Q: What can a binder do with an exposed tryptophan that has an arginine for a neighbour? That pair stands out on the target here, the RNA helicase HrpA C-terminal domain-containing protein from Gammaproteobacteria. The binder is a 68-residue minibinder, and these are the starting sequences.

Target: MVDIAKQVEQILTAVFNINKRLKGRVDMTMALGLSDIKAQMGGLVYRGFVTGNGFKRLGDTLRYLQAIEKRLEKLAVDPHRDRAQMLKVENVQQAWQQWINKLPPARREDEDVKEVRWMIEELRVSYFAQQLGTPYPISSVNRQFFQSFFNVRKP
Starting binder: SELRDLIKFLIKLMGHFLNAGNFPKAKRLFKIIKKLKRANGGEDFDDELEEFDDMEDPLEEFFDEFDD

Here is the predicted structure of the unmutated complex.
């Protein structure tokens, strides 16, 4: 049985820790990444987020906040890389918003449509917080081929 | 048109997961994209969809390599 009060406590603790780091502004090279994190947090934790995100998403919400904590550590080390990753996510998010805008308003509430919002959060975890280098046997030719196909359009 | 645009978005998203090294998520999207392309029928005169068709067998082979 999942303890909702415990999950909410952990979420709010993570938010407090993140906000503390956000007030410790370092320089202009970090500013865009910090602004992006602030915007992301507003979509994860807001008045009514427990029911708004849904009880089943509380564990994910905590995990995305923990990914933000990890991102903040990496942002301090390499702001240029963070900005490059941020722009890739922004491109995906803009493409998704354009598609959503074409839907009748009633369809925007379909569970399958709403699921994509959370897939974009999973993409952020993959770019900012997840270890690359899962040991899969990939030839360098196949890797170069896929990267060329999917990474040709850079921001 | 809406279905075609959705397929193109999902291909973009799958590419991002591949680039990020999240192969389980990329594989799931690959399966969804194949299913939606089949439902889209004969609307395959989009350059991005044709490029996906060219990549379908290499992607299938790639995903099979990590499913041991």
């Amino acid at each position: 049985m999942v303890d909702i009060a415990k999950q909410v406590e952990q979420i709010l603790t993570a938010v407090f820790n993140i906000n503390k780091r956000l007030k410790g502004r370092v320089d202009m090279t970090m500013a865009l990444g910090l602004s992006d994190i602030k915007a992301q947090m507003g979509g994860l934790v807001y008045r009514g987020f427990v029911t708004g995100n849904g009880f089943k998403r509380l564990g994910d919400t905590l995990r995305y906040l923990q990914a933000i904590e990890k991102r903040l550590e990496k942002l301090a080390v390499d702001p240029h890389r963070d900005r490059a990753q941020m722009l890739k996510v922004e491109n995906v998010q803009q493409a998704w918003q354009q598609w959503i805008n074409k839907l009748p308003p009633a369809r925007r509430e379909d569970e399958d449509v709403k699921e994509v919002r959370w897939m974009i959060e999973e993409l952020r975890v993959s770019y900012f917080a997840q270890q690359l280098g899962t040991p899969y046997p990939i030839s360098s030719v196949n890797r170069q081929f896929f990267q060329s196909f999917f990474n040709v359009r850079k921001p | 048109s809406e279905l075609r645009d959705l397929i193109k978005f999902l291909i973009k998203l799958m590419g991002h997961f591949l680039n990020a090294g999240n192969f389980p998520k990329a594989k799931r999207l690959f399966k969804i994209i194949k299913k939606l392309k089949r439902a889209n029928g004969g609307e395959d005169f989009d350059d991005e969809l044709e490029e996906f068709d060219d990549m379908e067998d290499p992607l299938e082979e790639f995903f099979d390599e990590f499913d041991d």

The tryptophan is the target's Trp99, and the arginine is its Arg107. Binder residue Leu6, on helix 1, lies against Trp99. What does Leu6Glu do?

A: First, a caution: everything said here about structure or binding is a model's prediction, and none of it has been measured. This candidate comes out ahead in the prediction, so Glu6 is carried forward into the parent sequence. Glu6 still rests on the target's Trp99 and adds a salt bridge to its Arg107, although it also sits near the target's Asp112, a like charge. Nearby, the binder's Glu2 and Asp5 give up their salt bridges to the target's Arg107 and Lys102. The likely benefit is an acid placed beside a basic residue without losing the tryptophan.

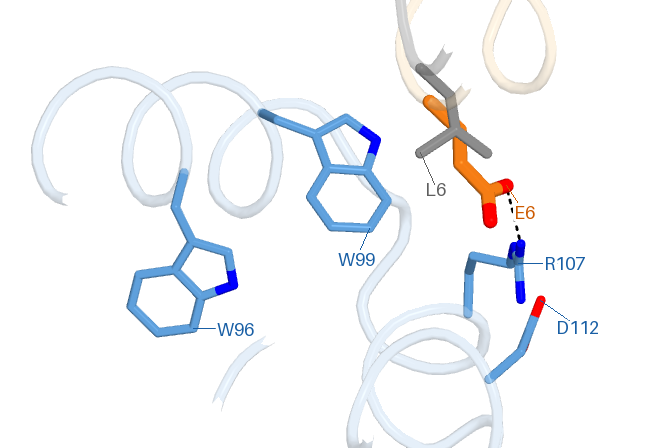
Leu6Glu, with the old side chain in gray, the new one in orange and the target's Trp96, Trp99, Arg107 and Asp112 in blue. Dashes in these pictures mark polar contacts in a single prediction; the discussion ignores those that don't recur across predictions.

Q: Now helix 3 of the binder. Phe62 lies against the target's Phe146. What if it becomes methionine, Phe62Met?

A: The candidate is predicted to bind about as well as the parent sequence, which stays as it was. Met62 keeps no lasting contact with the target, and the binder's predicted placement shifts. Perhaps other contacts compensate for the lost aromatic one, but the contacts don't show how.

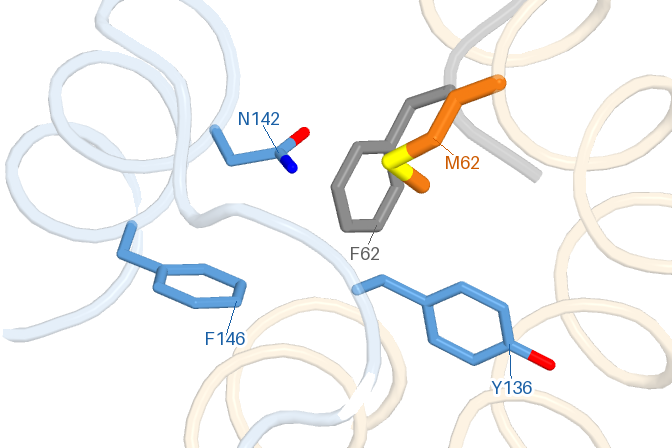
Phe62Met on helix 3, shown with the target's Tyr136, Asn142 and Phe146.

Q: Three positions further along the same helix, Glu65 has no steady partner on the target. Does Glu65Met give it one?

A: Hardly: Met65 only grazes the target's Tyr136. The predicted effect is negative, and Glu65 stays. The placement shifts again, and the binder's Asn22 loses its contact with the target's Ser126. One plausible reading is that a slight new hydrophobic touch doesn't repay that disturbance.

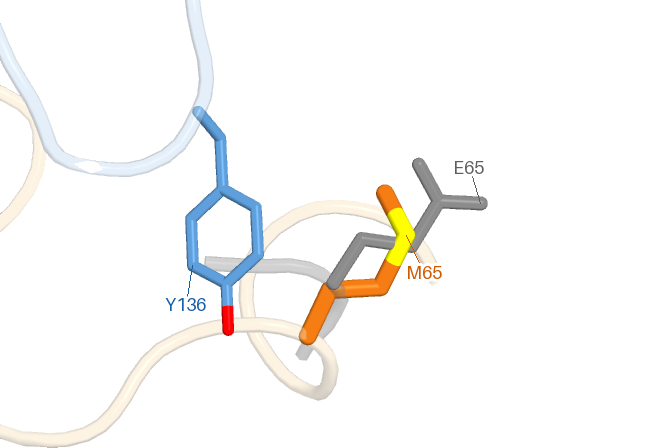
Glu65Met on helix 3, shown with the target's Tyr136.

Q: Back to helix 1, with three replacements at once: Met14Val + Gly15Trp + Ala20Met. In the parent sequence, Met14 and Gly15 make no steady contact, while Ala20 nestles against the target's Ser126 and Tyr127. How does the set fare?

A: It is expected to be a much weaker binder, and none of the three is kept. The model reaches no trustworthy placement, so the new side chains' contacts can't be read. Added bulk at positions 15 and 20 may be hard to accommodate, but the three changes were never separated, so no single one can be blamed.

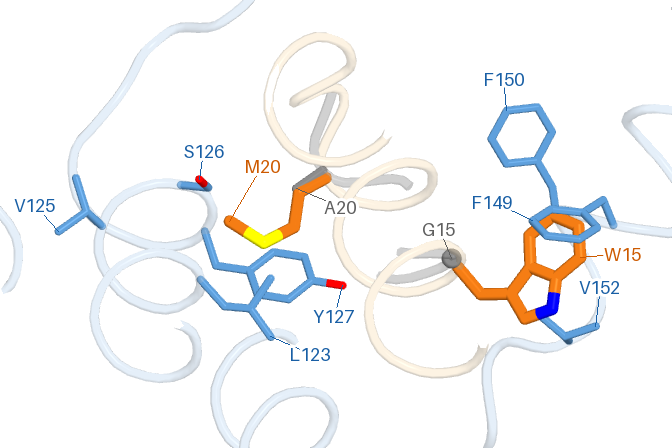
Ala20Met and Gly15Trp laid onto the earlier pose, with the target's Leu123, Val125, Ser126, Tyr127, Phe149, Phe150 and Val152.

Q: Lys12, also on helix 1, hydrogen-bonds to the target's Asn91 and lies along its Ala95. Would another basic residue serve as well, in Lys12Arg?

A: This replacement is predicted to impair binding, so lysine remains. Yet Arg12 keeps both the hydrogen bond to the target's Asn91 and the contact with Ala95. The differences lie elsewhere: the binder's Phe17 and Asn22 lose the target's Ser126, while its Phe23 gains Ile138. The contacts don't clearly explain the loss.

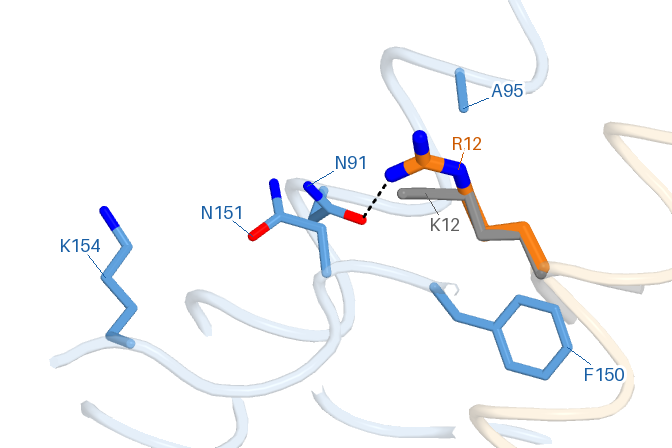
Lys12Arg on helix 1, shown with the target's Asn91, Ala95, Phe150, Asn151 and Lys154.

Q: Return to position 6, where Glu6 now touches the target's Trp99 and forms a salt bridge with Arg107, close to Asp112. What if the charge is reversed, Glu6Lys?

A: A large predicted loss, and Glu6 stays. No reliable pose emerges, so there are no new contacts to describe. The probable problem is charge: lysine can't form the salt bridge with the target's Arg107 and would bring a second positive charge towards it. The acidic Asp112 nearby evidently doesn't make up for that.

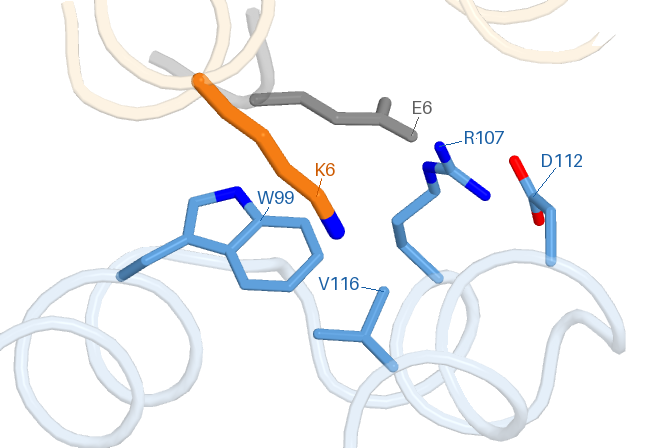
Glu6Lys laid onto the earlier pose, with the target's Trp99, Arg107, Asp112 and Val116.

Q: The next candidate is Met14Leu + Gly15Ala + Met55Gln. Met14 and Gly15 still lack steady contacts, but Met55, on helix 3, sits against the target's Phe145 and Phe149. What follows?

A: The candidate comes out far behind in the prediction, and the parent sequence is unchanged. The model is again unsure where the binder sits. Glutamine is more polar than methionine and may suit two phenylalanines poorly, but this is only a suspicion, since the three replacements arrived together.

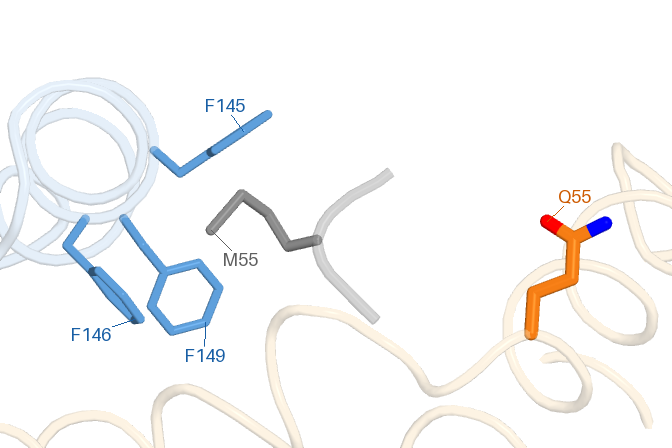
Met55Gln laid onto the earlier pose, with the target's Phe145, Phe146 and Phe149.

Q: His16, in the middle of helix 1, touches the target's Lys88, Val92 and Leu123. It also hydrogen-bonds to the target's Tyr127 through both its side chain and its backbone. What does His16Phe change?

A: It gives up the side-chain hydrogen bond, yet it is expected to be a stronger binder, and Phe16 joins the parent sequence. The backbone hydrogen bond to the target's Tyr127 survives. Phe16 keeps the contacts with Lys88, Val92 and Leu123 and adds Asn91. A more hydrophobic ring probably suits the target's valine and leucine better than histidine does.

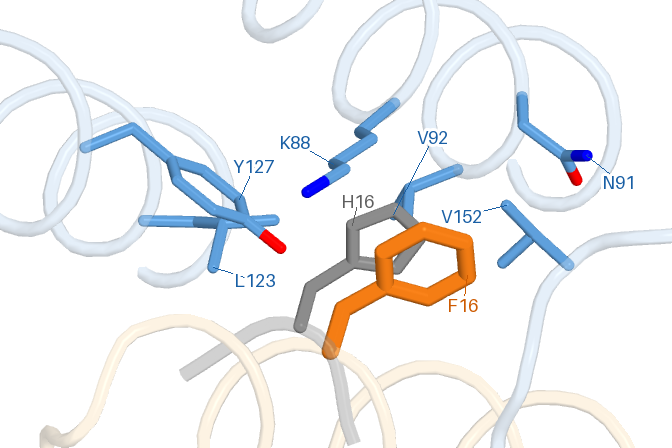
His16Phe on helix 1, shown with the target's Lys88, Asn91, Val92, Leu123, Tyr127 and Val152.

Q: Consider Phe9Ala + Leu18His + Gly21Asp. Phe9 on helix 1 is buried among the target's Val92, Ala95, Trp96, Trp99 and Val116. Leu18 has no steady contact, and Gly21, in the loop after helix 1, only brushes the target's Arg143. Does the trio work?

A: The predicted effect is strongly negative, and all three original residues stay. The model can't place this binder with confidence. Alanine is too small to fill the space of a phenylalanine that touches five target residues, which may matter here, but the other two changes could also contribute.

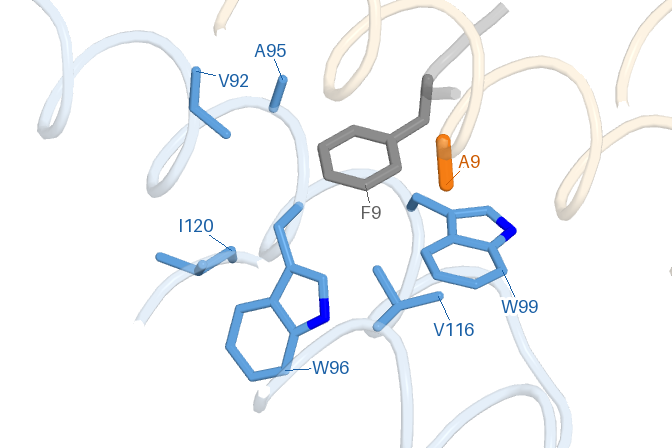
Phe9Ala laid onto the earlier pose, with the target's Val92, Ala95, Trp96, Trp99, Val116 and Ile120.

Q: Asn19, near the end of helix 1, hydrogen-bonds to the target's Lys88 and Tyr127. Try a basic residue there: Asn19Lys.

A: Binding is predicted to suffer badly, so asparagine stays. Lys19 loses both hydrogen bonds and just skims the target's Tyr127 and Ile138. The whole placement moves: the binder's Phe30 picks up the target's Phe149 as its Met55 lets go of it. Two positive charges, Lys19 and the target's Lys88, would be expected to repel.

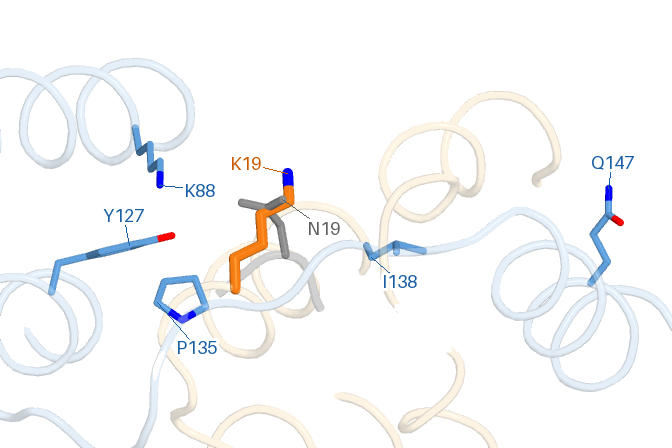
Asn19Lys on helix 1, shown with the target's Lys88, Tyr127, Pro135, Ile138 and Gln147.

Q: Does the other long basic side chain do any differently at that position, in Asn19Arg?

A: No, this too is a large predicted loss, and Asn19 remains. Arg19 makes only glancing contact with the target's Tyr127, and the pose shifts. Several binder residues, Phe30, Leu49 and Phe63, find new phenylalanine partners on the target, but these don't rescue the candidate. Repulsion from the target's Lys88 again fits the result.

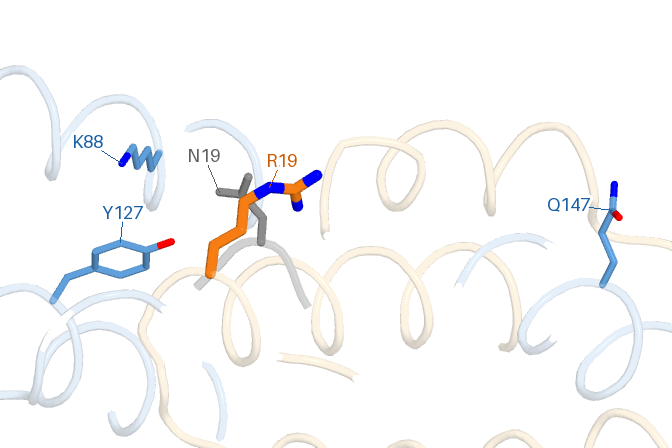
Asn19Arg on helix 1, shown with the target's Lys88, Tyr127 and Gln147.

Q: And a small, uncharged, polar residue in the same place, Asn19Thr?

A: It comes out behind in the prediction, though by less than the two basic replacements, and is not adopted. Thr19 holds the hydrogen bond to the target's Tyr127 but loses the one to Lys88, and the pose shifts. The missing Lys88 partner is a reasonable explanation.

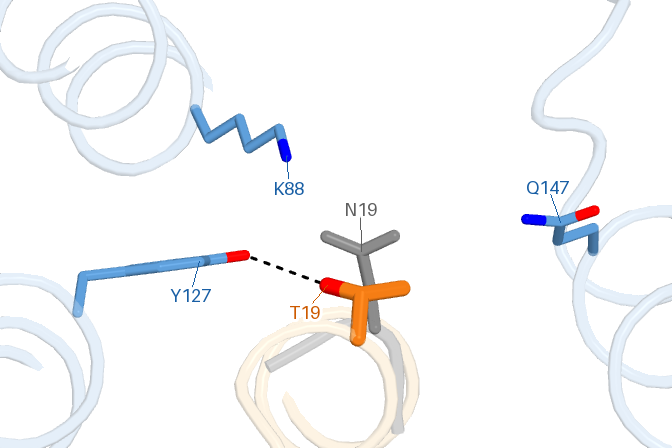
Asn19Thr on helix 1, shown with the target's Lys88, Tyr127 and Gln147.

Q: Next door, Leu18 has no steady target contact in the parent sequence. Could a larger aromatic side chain find one, as in Leu18Phe?

A: It does, reaching the target's Phe146 and Phe150, and the binder's Leu59 gains Phe150 as well. Even so, the candidate is expected to be a far weaker binder, and leucine is retained. The neighbouring Asn19 loses its hydrogen bonds to the target's Lys88 and Tyr127. The extra bulk may be gaining contacts at its neighbour's expense.

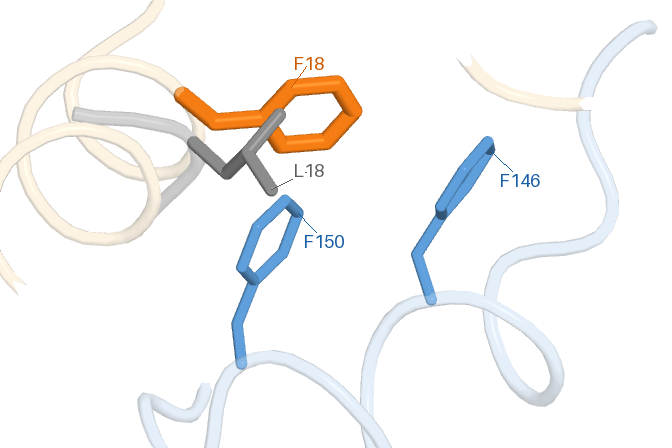
Leu18Phe on helix 1, shown with the target's Phe146 and Phe150.

Q: Another triple: Glu2Leu + Lys12Trp + Glu65Tyr. Glu2, at the start of helix 1, touches the target's Pro104. Lys12 hydrogen-bonds to the target's Asn91 and touches Ala95, and Glu65 has no steady contact. What is the verdict?

A: Another large predicted loss, with nothing carried forward. The pose is too uncertain to show what the new residues do. Tryptophan lacks the charge of lysine and is much bulkier, so position 12 is one possible source of trouble, but the combination doesn't say which replacement matters.

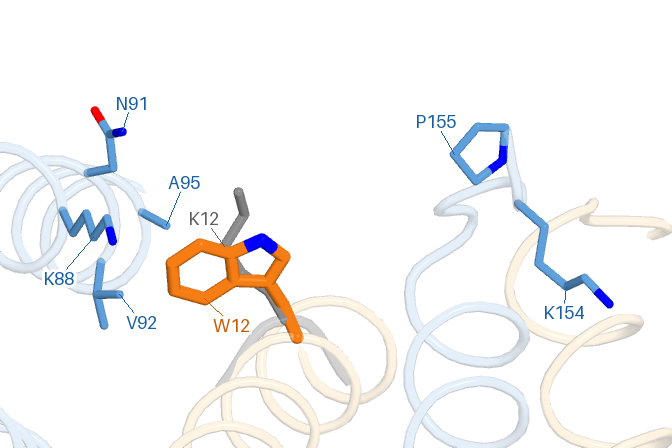
Lys12Trp, shown with the target's Lys88, Asn91, Val92, Ala95, Lys154 and Pro155.

Q: Here is Gly15Ala + Asn19Asp + Ile32Arg. Gly15 only brushes the target's Phe150, Asn19 hydrogen-bonds to the target's Lys88 and Tyr127, and Ile32, on helix 2, has no steady contact. What do they do together?

A: Together they are predicted to improve binding, and all three enter the parent sequence. Asp19 forms a salt bridge with the target's Lys88 and keeps the hydrogen bond to Tyr127. Arg32 forms salt bridges with the target's Asp112 and Glu115, plus a hydrogen bond to the backbone of Asp112. Ala15 touches little more than glycine did. Opposite charges now meet at two places, which probably helps, though the share due to each replacement is unknown.

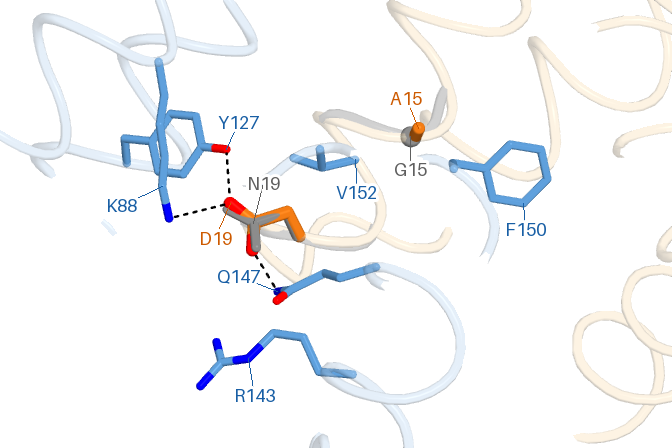
Asn19Asp and Gly15Ala, shown with the target's Lys88, Tyr127, Arg143, Gln147, Phe150 and Val152.

Q: The surroundings have changed, so Lys12Arg can be asked again. Lys12 still hydrogen-bonds to the target's Asn91 and touches that residue and Ala95. Does arginine fare differently now?

A: This time the prediction shows no real difference, and the parent sequence keeps lysine. Arg12 holds the hydrogen bond to the target's Asn91 but loses Ala95. Elsewhere, the binder's Phe62 gains the target's Ile138 while its Leu18 loses Phe146. These small exchanges may roughly cancel.

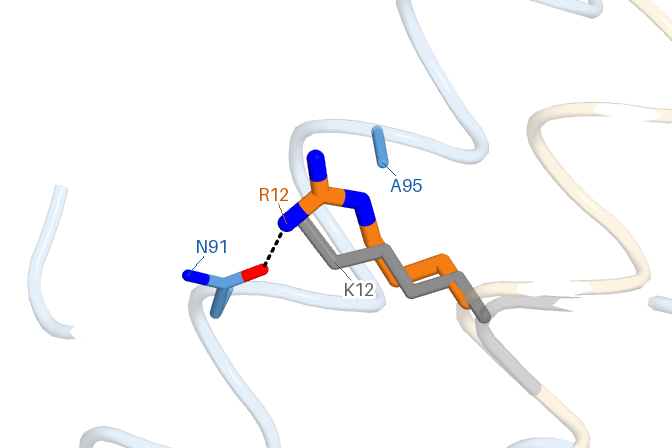
Lys12Arg in the later parent sequence, shown with the target's Asn91 and Ala95.

Q: Which design is the best overall, then?

A: It is the parent sequence as it now stands, with Leu6Glu, Gly15Ala, His16Phe, Asn19Asp and Ile32Arg. It is predicted to be a far stronger binder than the starting design, and its modelled interface is confident.

Final binder: SELRDEIKFLIKLMAFFLDAGNFPKAKRLFKRIKKLKRANGGEDFDDELEEFDDMEDPLEEFFDEFDD

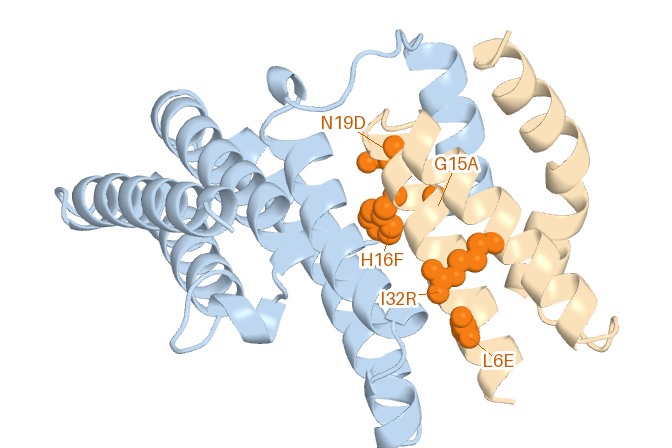
The whole final complex, with the target in pale blue, the binder in pale orange and the side chains that differ from the start as orange spheres.

Q: What does this target want from a binder?

A: The predictions favor a first helix that is hydrophobic in the middle and acidic where the target is basic. Phe9 and Phe16 fill the hydrophobic stretch around the target's Val92, Trp96 and Leu123. Phenylalanine outdoes histidine at position 16, while position 9 was tested only within a failed set. Position 6 favors an acid, which can touch the target's Trp99 and pair with Arg107; leucine is weaker there and lysine much worse. Position 19 needs a partner for the target's Lys88: asparagine serves, threonine falls short, lysine and arginine do badly, and aspartate appears in a successful set. Arg32 facing the target's Asp112 and Glu115 came in that same set, so its own value is likely but unproven.

Lysine suits position 12, where arginine brings no gain. On helix 3, Met55 meets the target's Phe145 and Phe149, and position 62 tolerates phenylalanine or methionine. What to avoid is positive charge beside the target's Lys88 or Arg107, and added bulk at position 18, where new contacts came with a large predicted loss.